Researcher: The target is an N-acetyltransferase domain-containing protein.

Target sequence: MNGAEKAPVLQTERLILRPHVPQDLDDVAALWADPAVVKYIGGSPNTREQSWARLLRNIGHWQALGFGYWVVCDRADGHFLGEVGFAQFKRAIEPALPDIPEAGWVLAQRAHGRGVAAEAVSCMHSWADKDRDWPQTCCIIDPDHVASLKVAQKHGYRIEGQARYYDAPISVLLRQRGV

Starting design: SELEERVERAAKAMVKEMRKQGVTPTPEQIARLKEAVAVQIKKEGPKSLRSLMEQYEEGFLNLEELIEKLAQ

Here is the predicted structure of the unmutated complex.
């Protein structure tokens, strides 16, 4: 247990990955309110209250577990581009997910189509492989979300099987730690 | 039938989550839940239940509100 640790600041060629702060609420709320963004991850835009709960959960996840999500910003101008990271969500999925960190990435529409997701996902997995002792990670992806499946598969995720999140089919993918 | 099996499976998962949160639905509430789940699956398809259940899990809906929204 890392105690009161927060997300480390990471850099790529074009991005900064940094901790969430309460001042991120407007950007987080705009992201999760966008129907195009949430189409494949629950399908319902969040209210501002729901986004506030999500923001606080992201901050608390680092403090409780020593890993979590980062805010992704454009390195050149600081604009918010989305959120990426790992979590233990305790989801009601059947069959149950392995009890291992679950990777995820949610990007604002302005970040789409420019390799931002791949760059951020590469960055977070490099961090995990170097700084965490995780033999595997997983992700769940709507089988119709081709773009996310491609990003995952480029980063070493392979489809392990299908599950149901209540009635919704979901692809479960696993990644072995890079060496 | 396939629909009946999907409704039973989804409702079972929902009731299990409700019990984990300290809510024991009555048999009447379970029957209403199953009926609403069937309506939702037919109307919106299999992916529609996740969002409403996430709202329930996060405390933004109670059981009666969940049933009502599913039936819409």

Both the structures and the changes in binding we discuss are computed by a prediction model; nothing has been measured in the lab.

The first design is K16H + E54Y. On the binder, Lys16 in helix 1 only grazes the target's Glu94, and Glu54 in helix 3 is just within reach of the target's Arg91 and Tyr165. What does the pair do?

Modeller: Predicted affinity decreases. The model no longer settles on a clear placement for the binder, so there are no new contacts to read. Both swaps remove a charge that sits near an opposite one on the target, lysine by Glu94 and glutamate by Arg91, and that may be the cost. The two were changed together, so neither can be blamed alone.

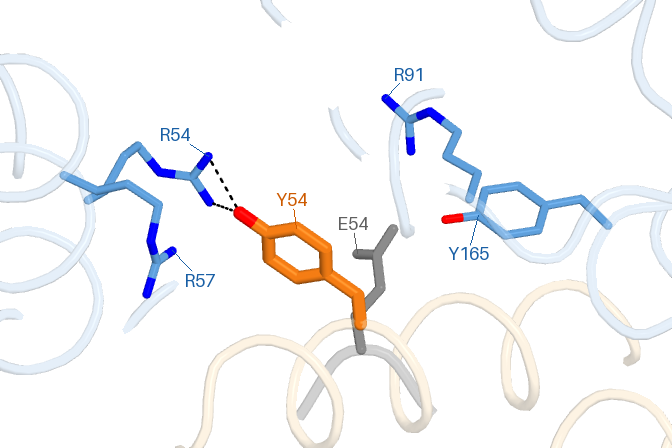
E54Y near target residues Arg54, Arg57, Arg91 and Tyr165, with the old side chain in gray, the new one in orange and the target's residues in blue. Each close-up shows one of several predicted models, with close polar atoms joined by dashes; the description keeps to bonds found in a majority of the models.

Researcher: Back to the starting design, then, as the running best. L49Q changes a helix 3 leucine that rests against the target's Asp167. How does glutamine do there?

Modeller: It loses ground: predicted affinity falls, and again the binder has no well-defined position on the target. Glutamine is close to leucine in size but polar, so the likely problem is the loss of a greasy side chain at this point in the interface.

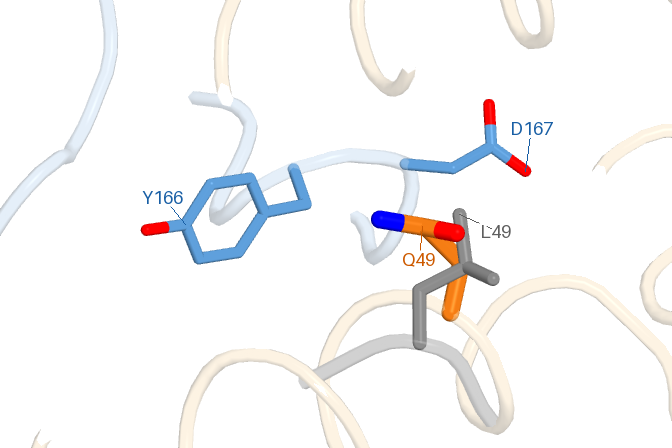
L49Q beside target residues Tyr166 and Asp167, with the variant laid onto the earlier design's pose.

Researcher: Next is E58M, near the end of helix 3. Glu58 forms a salt bridge with the target's Arg57. What happens when that charge is replaced by methionine?

Modeller: Predicted affinity is about unchanged, so the starting design stays the running best. Met58 loses the salt bridge and sits loosely near the target's Gln50, Ala53 and Arg54. Elsewhere, the binder's Pro46 gives up its contact with the target's Pro169. Perhaps the nonpolar side chain, lying near the target's alanine, roughly makes up for the missing charge pair.

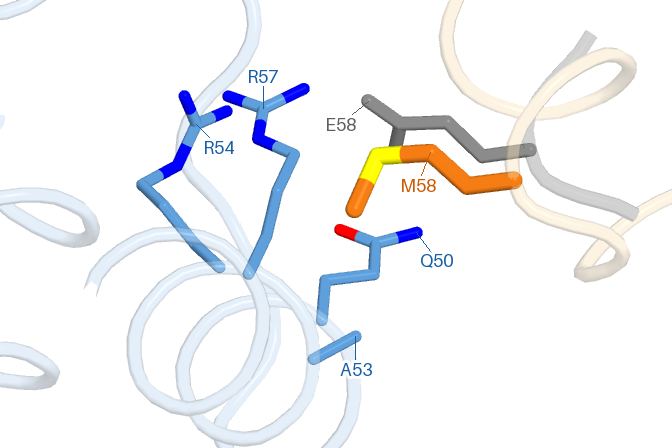
E58M near target residues Gln50, Ala53, Arg54 and Arg57.

Researcher: P46Y is at the start of helix 3. Pro46 lies against the target's Asp167 and Pro169, and its backbone hydrogen-bonds with the backbone of the target's Ala168. What does tyrosine do in its place?

Modeller: Predicted affinity barely moves, and the swap is not carried forward. Tyr46 keeps no lasting contact with the target, and the binder shifts around it. Lys47 loses its salt bridge with the target's Asp144 but packs on Gly42, Glu54 gains a hydrogen bond to the target's Tyr165, and the binder's Arg6 ends up near Arg164, a like charge. These gains and losses may simply offset one another.

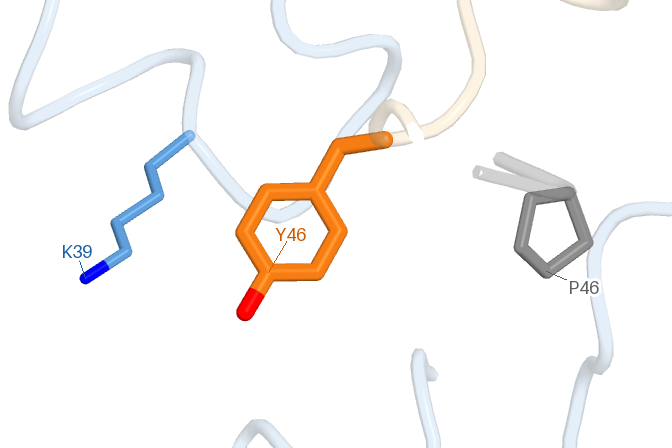
P46Y near the target's Lys39, with the old binder laid onto the new pose.

Researcher: R9Y returns to helix 1. Arg9 sits close to the target's Arg164, two positive charges side by side. Does an aromatic residue change the picture?

Modeller: It changes the contacts more than the score. Predicted affinity stays level, and the starting design remains the running best. Tyr9 packs on the target's Arg164 and Tyr166, and its side chain hydrogen-bonds to the backbone of Arg164. The binder's Gln55 also picks up the target's Gln50, while Pro46 loses Pro169. Tyrosine removes the like-charge pairing and can stack or hydrogen-bond, yet the contacts don't show why that brings no net gain.

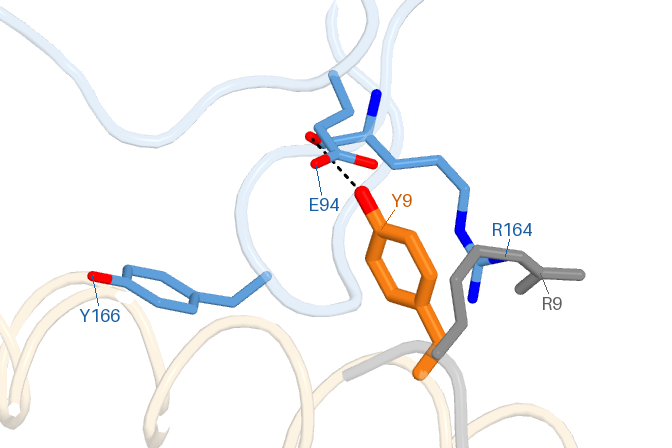
R9Y beside target residues Glu94, Arg164 and Tyr166.

Researcher: Position 46 again, now as P46R. The proline has the same contacts as before: Asp167, Pro169 and the backbone bond with Ala168. Does a long, positive side chain suit this spot?

Modeller: About as well as proline does; there is no real change in predicted affinity, and the running best stands. Arg46 packs on the target's Asp167, Ala168 and Pro169, but the backbone hydrogen bond is gone and the new charge lies near the target's Arg164. The binder's Arg50 also loses its contact with Ile41. A plausible reading is that attraction to Asp167 is balanced by repulsion from Arg164.

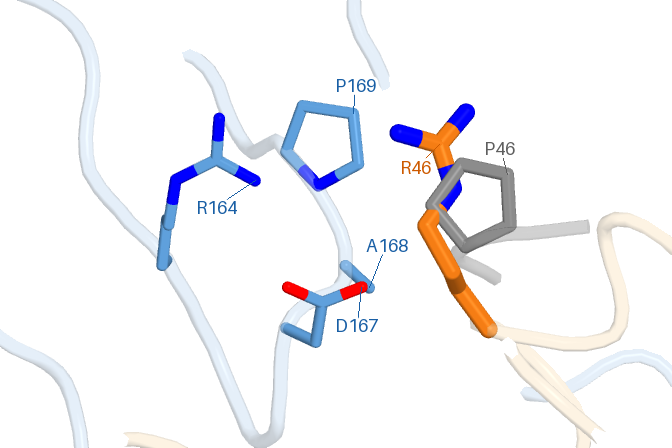
P46R near target residues Arg164, Asp167, Ala168 and Pro169.

Researcher: R6S is in helix 1. Arg6 packs on the target's Asp167 and forms a salt bridge with it. What follows from cutting it down to serine?

Modeller: Predicted affinity rises, and R6S is carried forward in the new running best. Ser6 hydrogen-bonds to Asp167, and the binder's Arg9 now packs on that aspartate and takes over the salt bridge. Ile41 and Pro46 of the binder lose their contacts with Asp167, and Pro46 also loses Pro169. The likely benefit is that a smaller, neutral residue at 6 leaves room for Arg9 to pair with the acid.

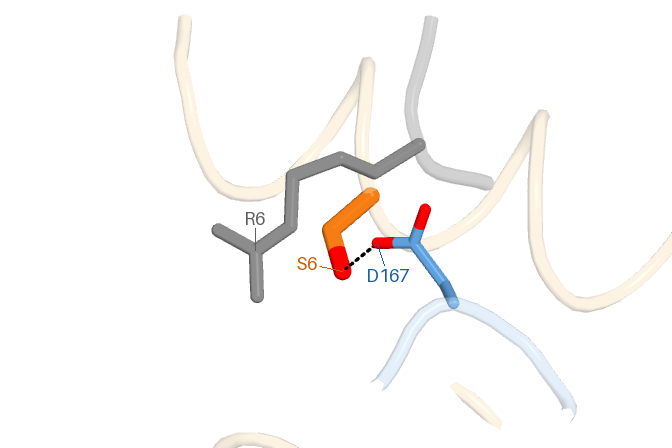
R6S beside the target's Asp167.

Researcher: With Ser6 in place, S48L comes next. Ser48, in helix 3, only just reaches the target's Gly42. What does leucine do there?

Modeller: Predicted affinity increases, so S48L joins R6S in the running best. Leu48 packs on the target's Ser44. Around it, Arg9 packs on Arg164, Pro46 regains Asp167, and the side chain of the binder's Ser51 hydrogen-bonds to the backbone of Gly42. The larger side chain can cover more of the target's loop, though the gains elsewhere may matter as much.

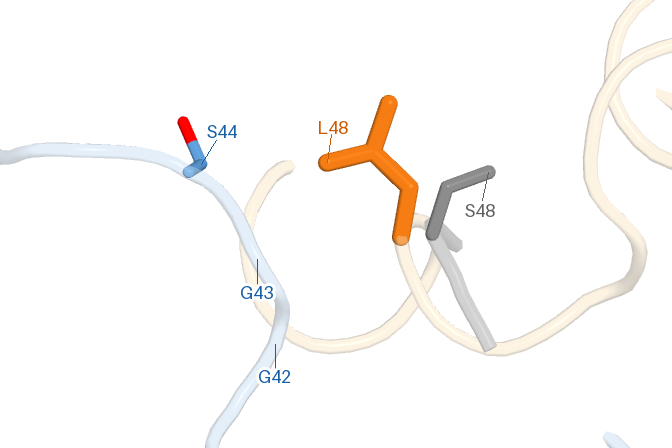
S48L near target residues Gly42, Gly43 and Ser44.

Researcher: Is it the greasy character of Leu48 that counts? L48K keeps a long side chain but adds a charge, where leucine packs on the target's Ser44.

Modeller: The predictions don't insist on it. Predicted affinity holds steady, and Leu48 stays in the running best. Lys48 makes only light contact with the target's Gly42 and Ser44, while the binder's Ser51 gains a hydrogen bond to Ser44. This loop offers no charged partner among the residues close by, but a lysine at the edge may cost little if it can point towards water.

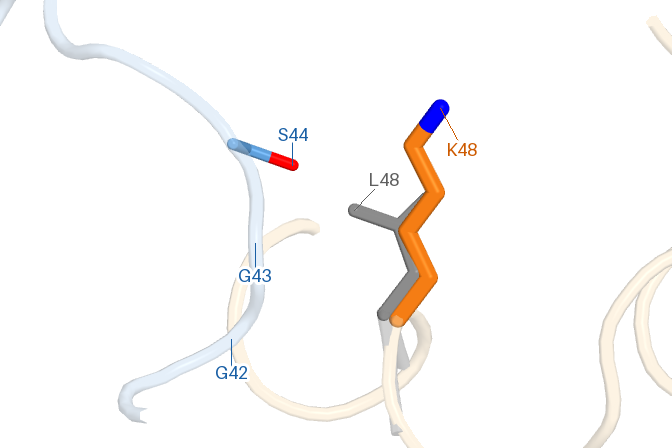
L48K near target residues Gly42, Gly43 and Ser44.

Researcher: S6D goes back to the residue that hydrogen-bonds to the target's Asp167. Can an aspartate take over from Ser6?

Modeller: No; predicted affinity falls sharply, and the binder's placement becomes uncertain, so no new contacts can be trusted. The simplest explanation is charge: the swap sets one acid against another, where serine was neutral and the original arginine was positive.

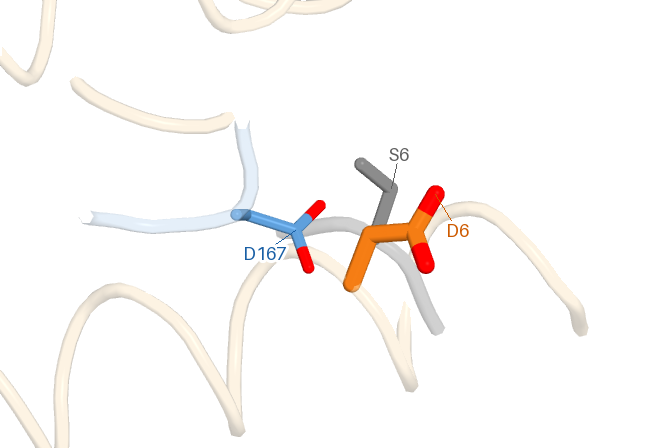
S6D beside the target's Asp167.

Researcher: Now R9K + L49K. In the running best, Arg9 has a salt bridge with the target's Asp167 and packs on both it and Arg164, although Arg164 is a like charge. Leu49 lightly touches the target's Tyr166. What do two lysines do?

Modeller: Predicted affinity drops by a large margin, with no reliable placement to inspect. R9K keeps the positive charge, whereas L49K puts a charge where a nonpolar side chain had been, so the second swap looks the more suspect. That is only an inference, since the pair was never split, but glutamine at 49 also did poorly by itself.

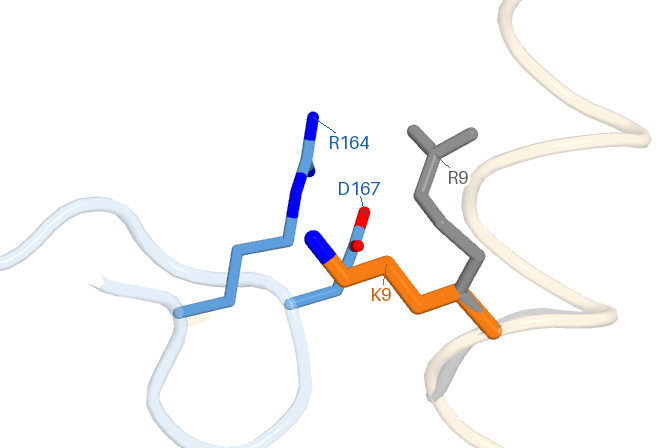
R9K near target residues Arg164 and Asp167, with the variant laid onto the earlier design's pose.

Researcher: Then L49F tests position 49 alone, with a residue that stays nonpolar. Leu49 still has only that light contact with the target's Tyr166. Does phenylalanine work?

Modeller: It doesn't: predicted affinity falls steeply, and the model again fails to place the binder clearly. Phenylalanine is greasy but bulkier than leucine, so size may be the trouble here. Being nonpolar is apparently not enough at this position.

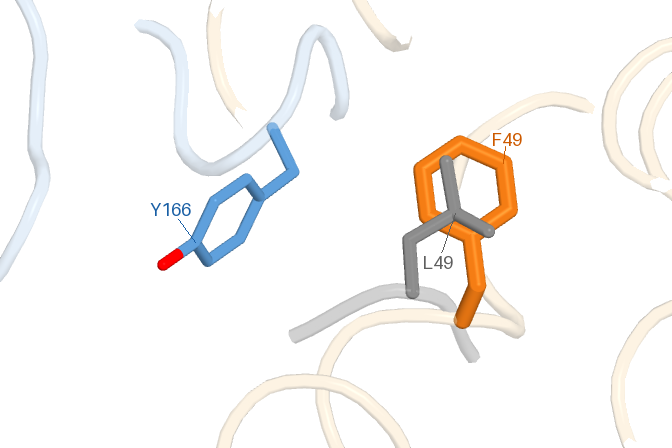
L49F beside the target's Tyr166.

Researcher: P46W + S51D changes two helix 3 residues. Pro46 packs on the target's Asp167 and Ala168; Ser51 packs on Gly42 and its side chain hydrogen-bonds to that glycine's backbone. What is the result?

Modeller: A large decrease in predicted affinity, and no dependable contacts to describe. Position 46 accepted tyrosine and arginine in the starting design, which makes S51D a reasonable suspect: it puts a larger, negative side chain where a small neutral one fitted. Still, tryptophan is bigger than anything tried before at 46, and the two effects can't be separated.

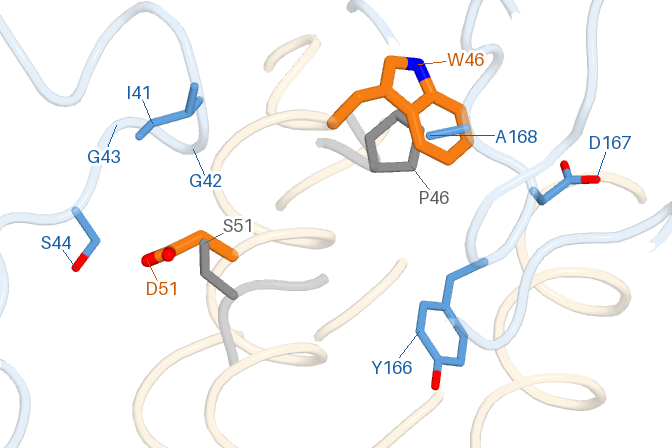
P46W + S51D near target residues Ile41, Gly42, Gly43, Ser44, Tyr166, Asp167 and Ala168.

Researcher: K47Y + S51T also involves Ser51, with its Gly42 contacts as before. Lys47 forms salt bridges with the target's Asp142 and Asp144 and packs on Asp142 and Ala168. How does this pair fare?

Modeller: Badly; predicted affinity drops far below the running best, and the binder's position is again unclear. K47Y removes the positive charge that answers two aspartates, which is a likely cause. S51T adds only a little bulk, but it may contribute, and nothing here isolates either swap.

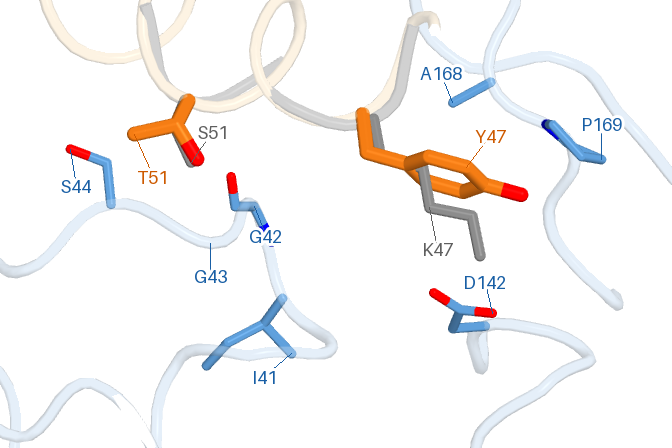
K47Y + S51T near target residues Ile41, Gly42, Gly43, Ser44, Asp142, Ala168 and Pro169.

Researcher: P46V + L48I is a gentler pair. Pro46 packs on the target's Asp167 and Ala168, and Leu48 on Ser44. Do these nonpolar replacements matter?

Modeller: Hardly; predicted affinity is essentially the same, and the running best keeps Pro46 and Leu48. Val46 holds the same two contacts, and Ile48 packs on Gly43 as well as Ser44. The binder's Ser51 now packs on Ser44, and its Glu54 forms a salt bridge with the target's Arg54. Similar size and polarity probably explain the small effect.

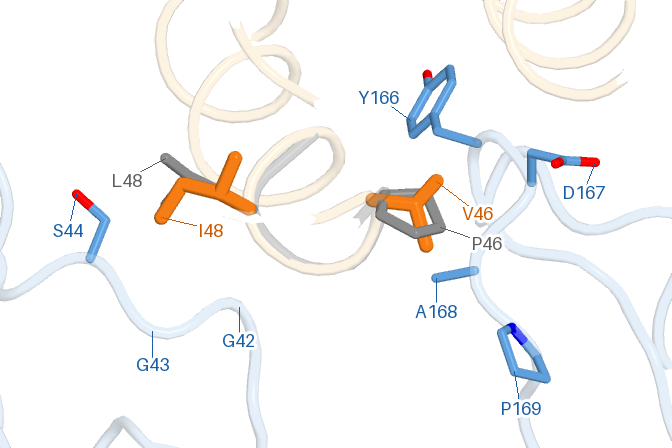
P46V + L48I near target residues Gly42, Gly43, Ser44, Tyr166, Asp167, Ala168 and Pro169.

Researcher: Q40H + L70I lies away from the interface. Gln40 in helix 2 and Leu70 in helix 4 have no steady contact with the target. Does anything change?

Modeller: Yes, predicted affinity rises, and both swaps enter the running best. Neither new residue touches the target. Elsewhere, the binder's Glu17 packs on Ala92, Arg50 packs on Tyr166, and Leu48 moves from Ser44 to Gly43, while Ser51 loses its hydrogen bond to the backbone of Gly42. These shifts don't clearly explain the gain, and the pair can't be divided.

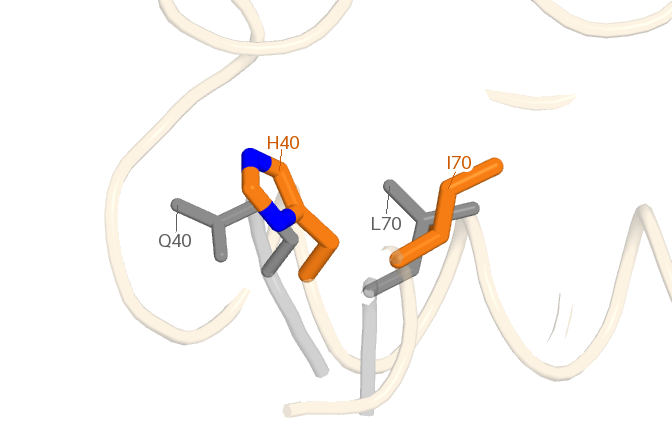
Q40H + L70I, with no target residue close enough to be drawn.

Researcher: L48S restores the original serine at 48, now in this newer background. Leu48 packs on the target's Gly43. Is the leucine still needed?

Modeller: Apparently not by much. Predicted affinity is about level, so the running best is kept as it is. Ser48 only brushes Gly42. The lost packing seems to matter little here, so the earlier benefit of S48L may depend on the rest of the design.

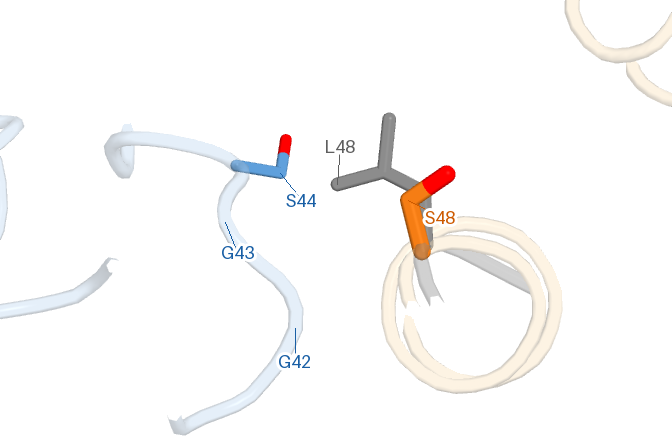
L48S near target residues Gly42, Gly43 and Ser44.

Researcher: Which design comes out best overall, and what does it carry?

Modeller: It is the running best with R6S, S48L, Q40H and L70I, and its predicted affinity is far higher than the starting design's.

Final design: SELEESVERAAKAMVKEMRKQGVTPTPEQIARLKEAVAVHIKKEGPKLLRSLMEQYEEGFLNLEELIEKIAQ

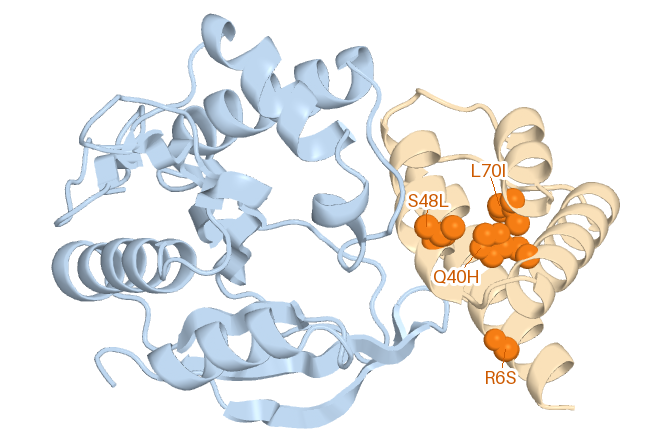
The whole final complex, with the target in pale blue, the binder in pale orange and the side chains that differ from the start as orange spheres.

Researcher: So what does this target want from a binder?

Modeller: The predictions favor matching its charges first. The target's Asp167 is best served by a small, neutral residue at binder position 6 and arginine at 9; an acid at 6 is the clearest thing to avoid. Tyrosine at 9 was tolerated, but only while Arg6 still held Asp167. Lysine at 47 faces Asp142 and Asp144 and looks worth keeping, though its loss was tested only alongside S51T. Glutamate at 54 suits the target's arginines, with similar doubt, while 58 accepts glutamate or methionine.

Position 49 wants leucine: glutamine and phenylalanine each failed alone, and lysine failed in a pair. Around the target's Tyr166, the binder's Ala13, Met14 and Met53 supply nonpolar contact, though none of them was varied. Keep serine at 51 beside Gly42, bearing in mind that both replacements came with a second swap.

Positions 46 and 48 are more forgiving. Proline, tyrosine, arginine and valine score alike at 46, with tryptophan unresolved; at 48, leucine helped once, but later swaps to lysine, isoleucine or serine changed little. Finally, Q40H + L70I shows that residues away from the interface can shift a prediction for reasons the contacts don't reveal.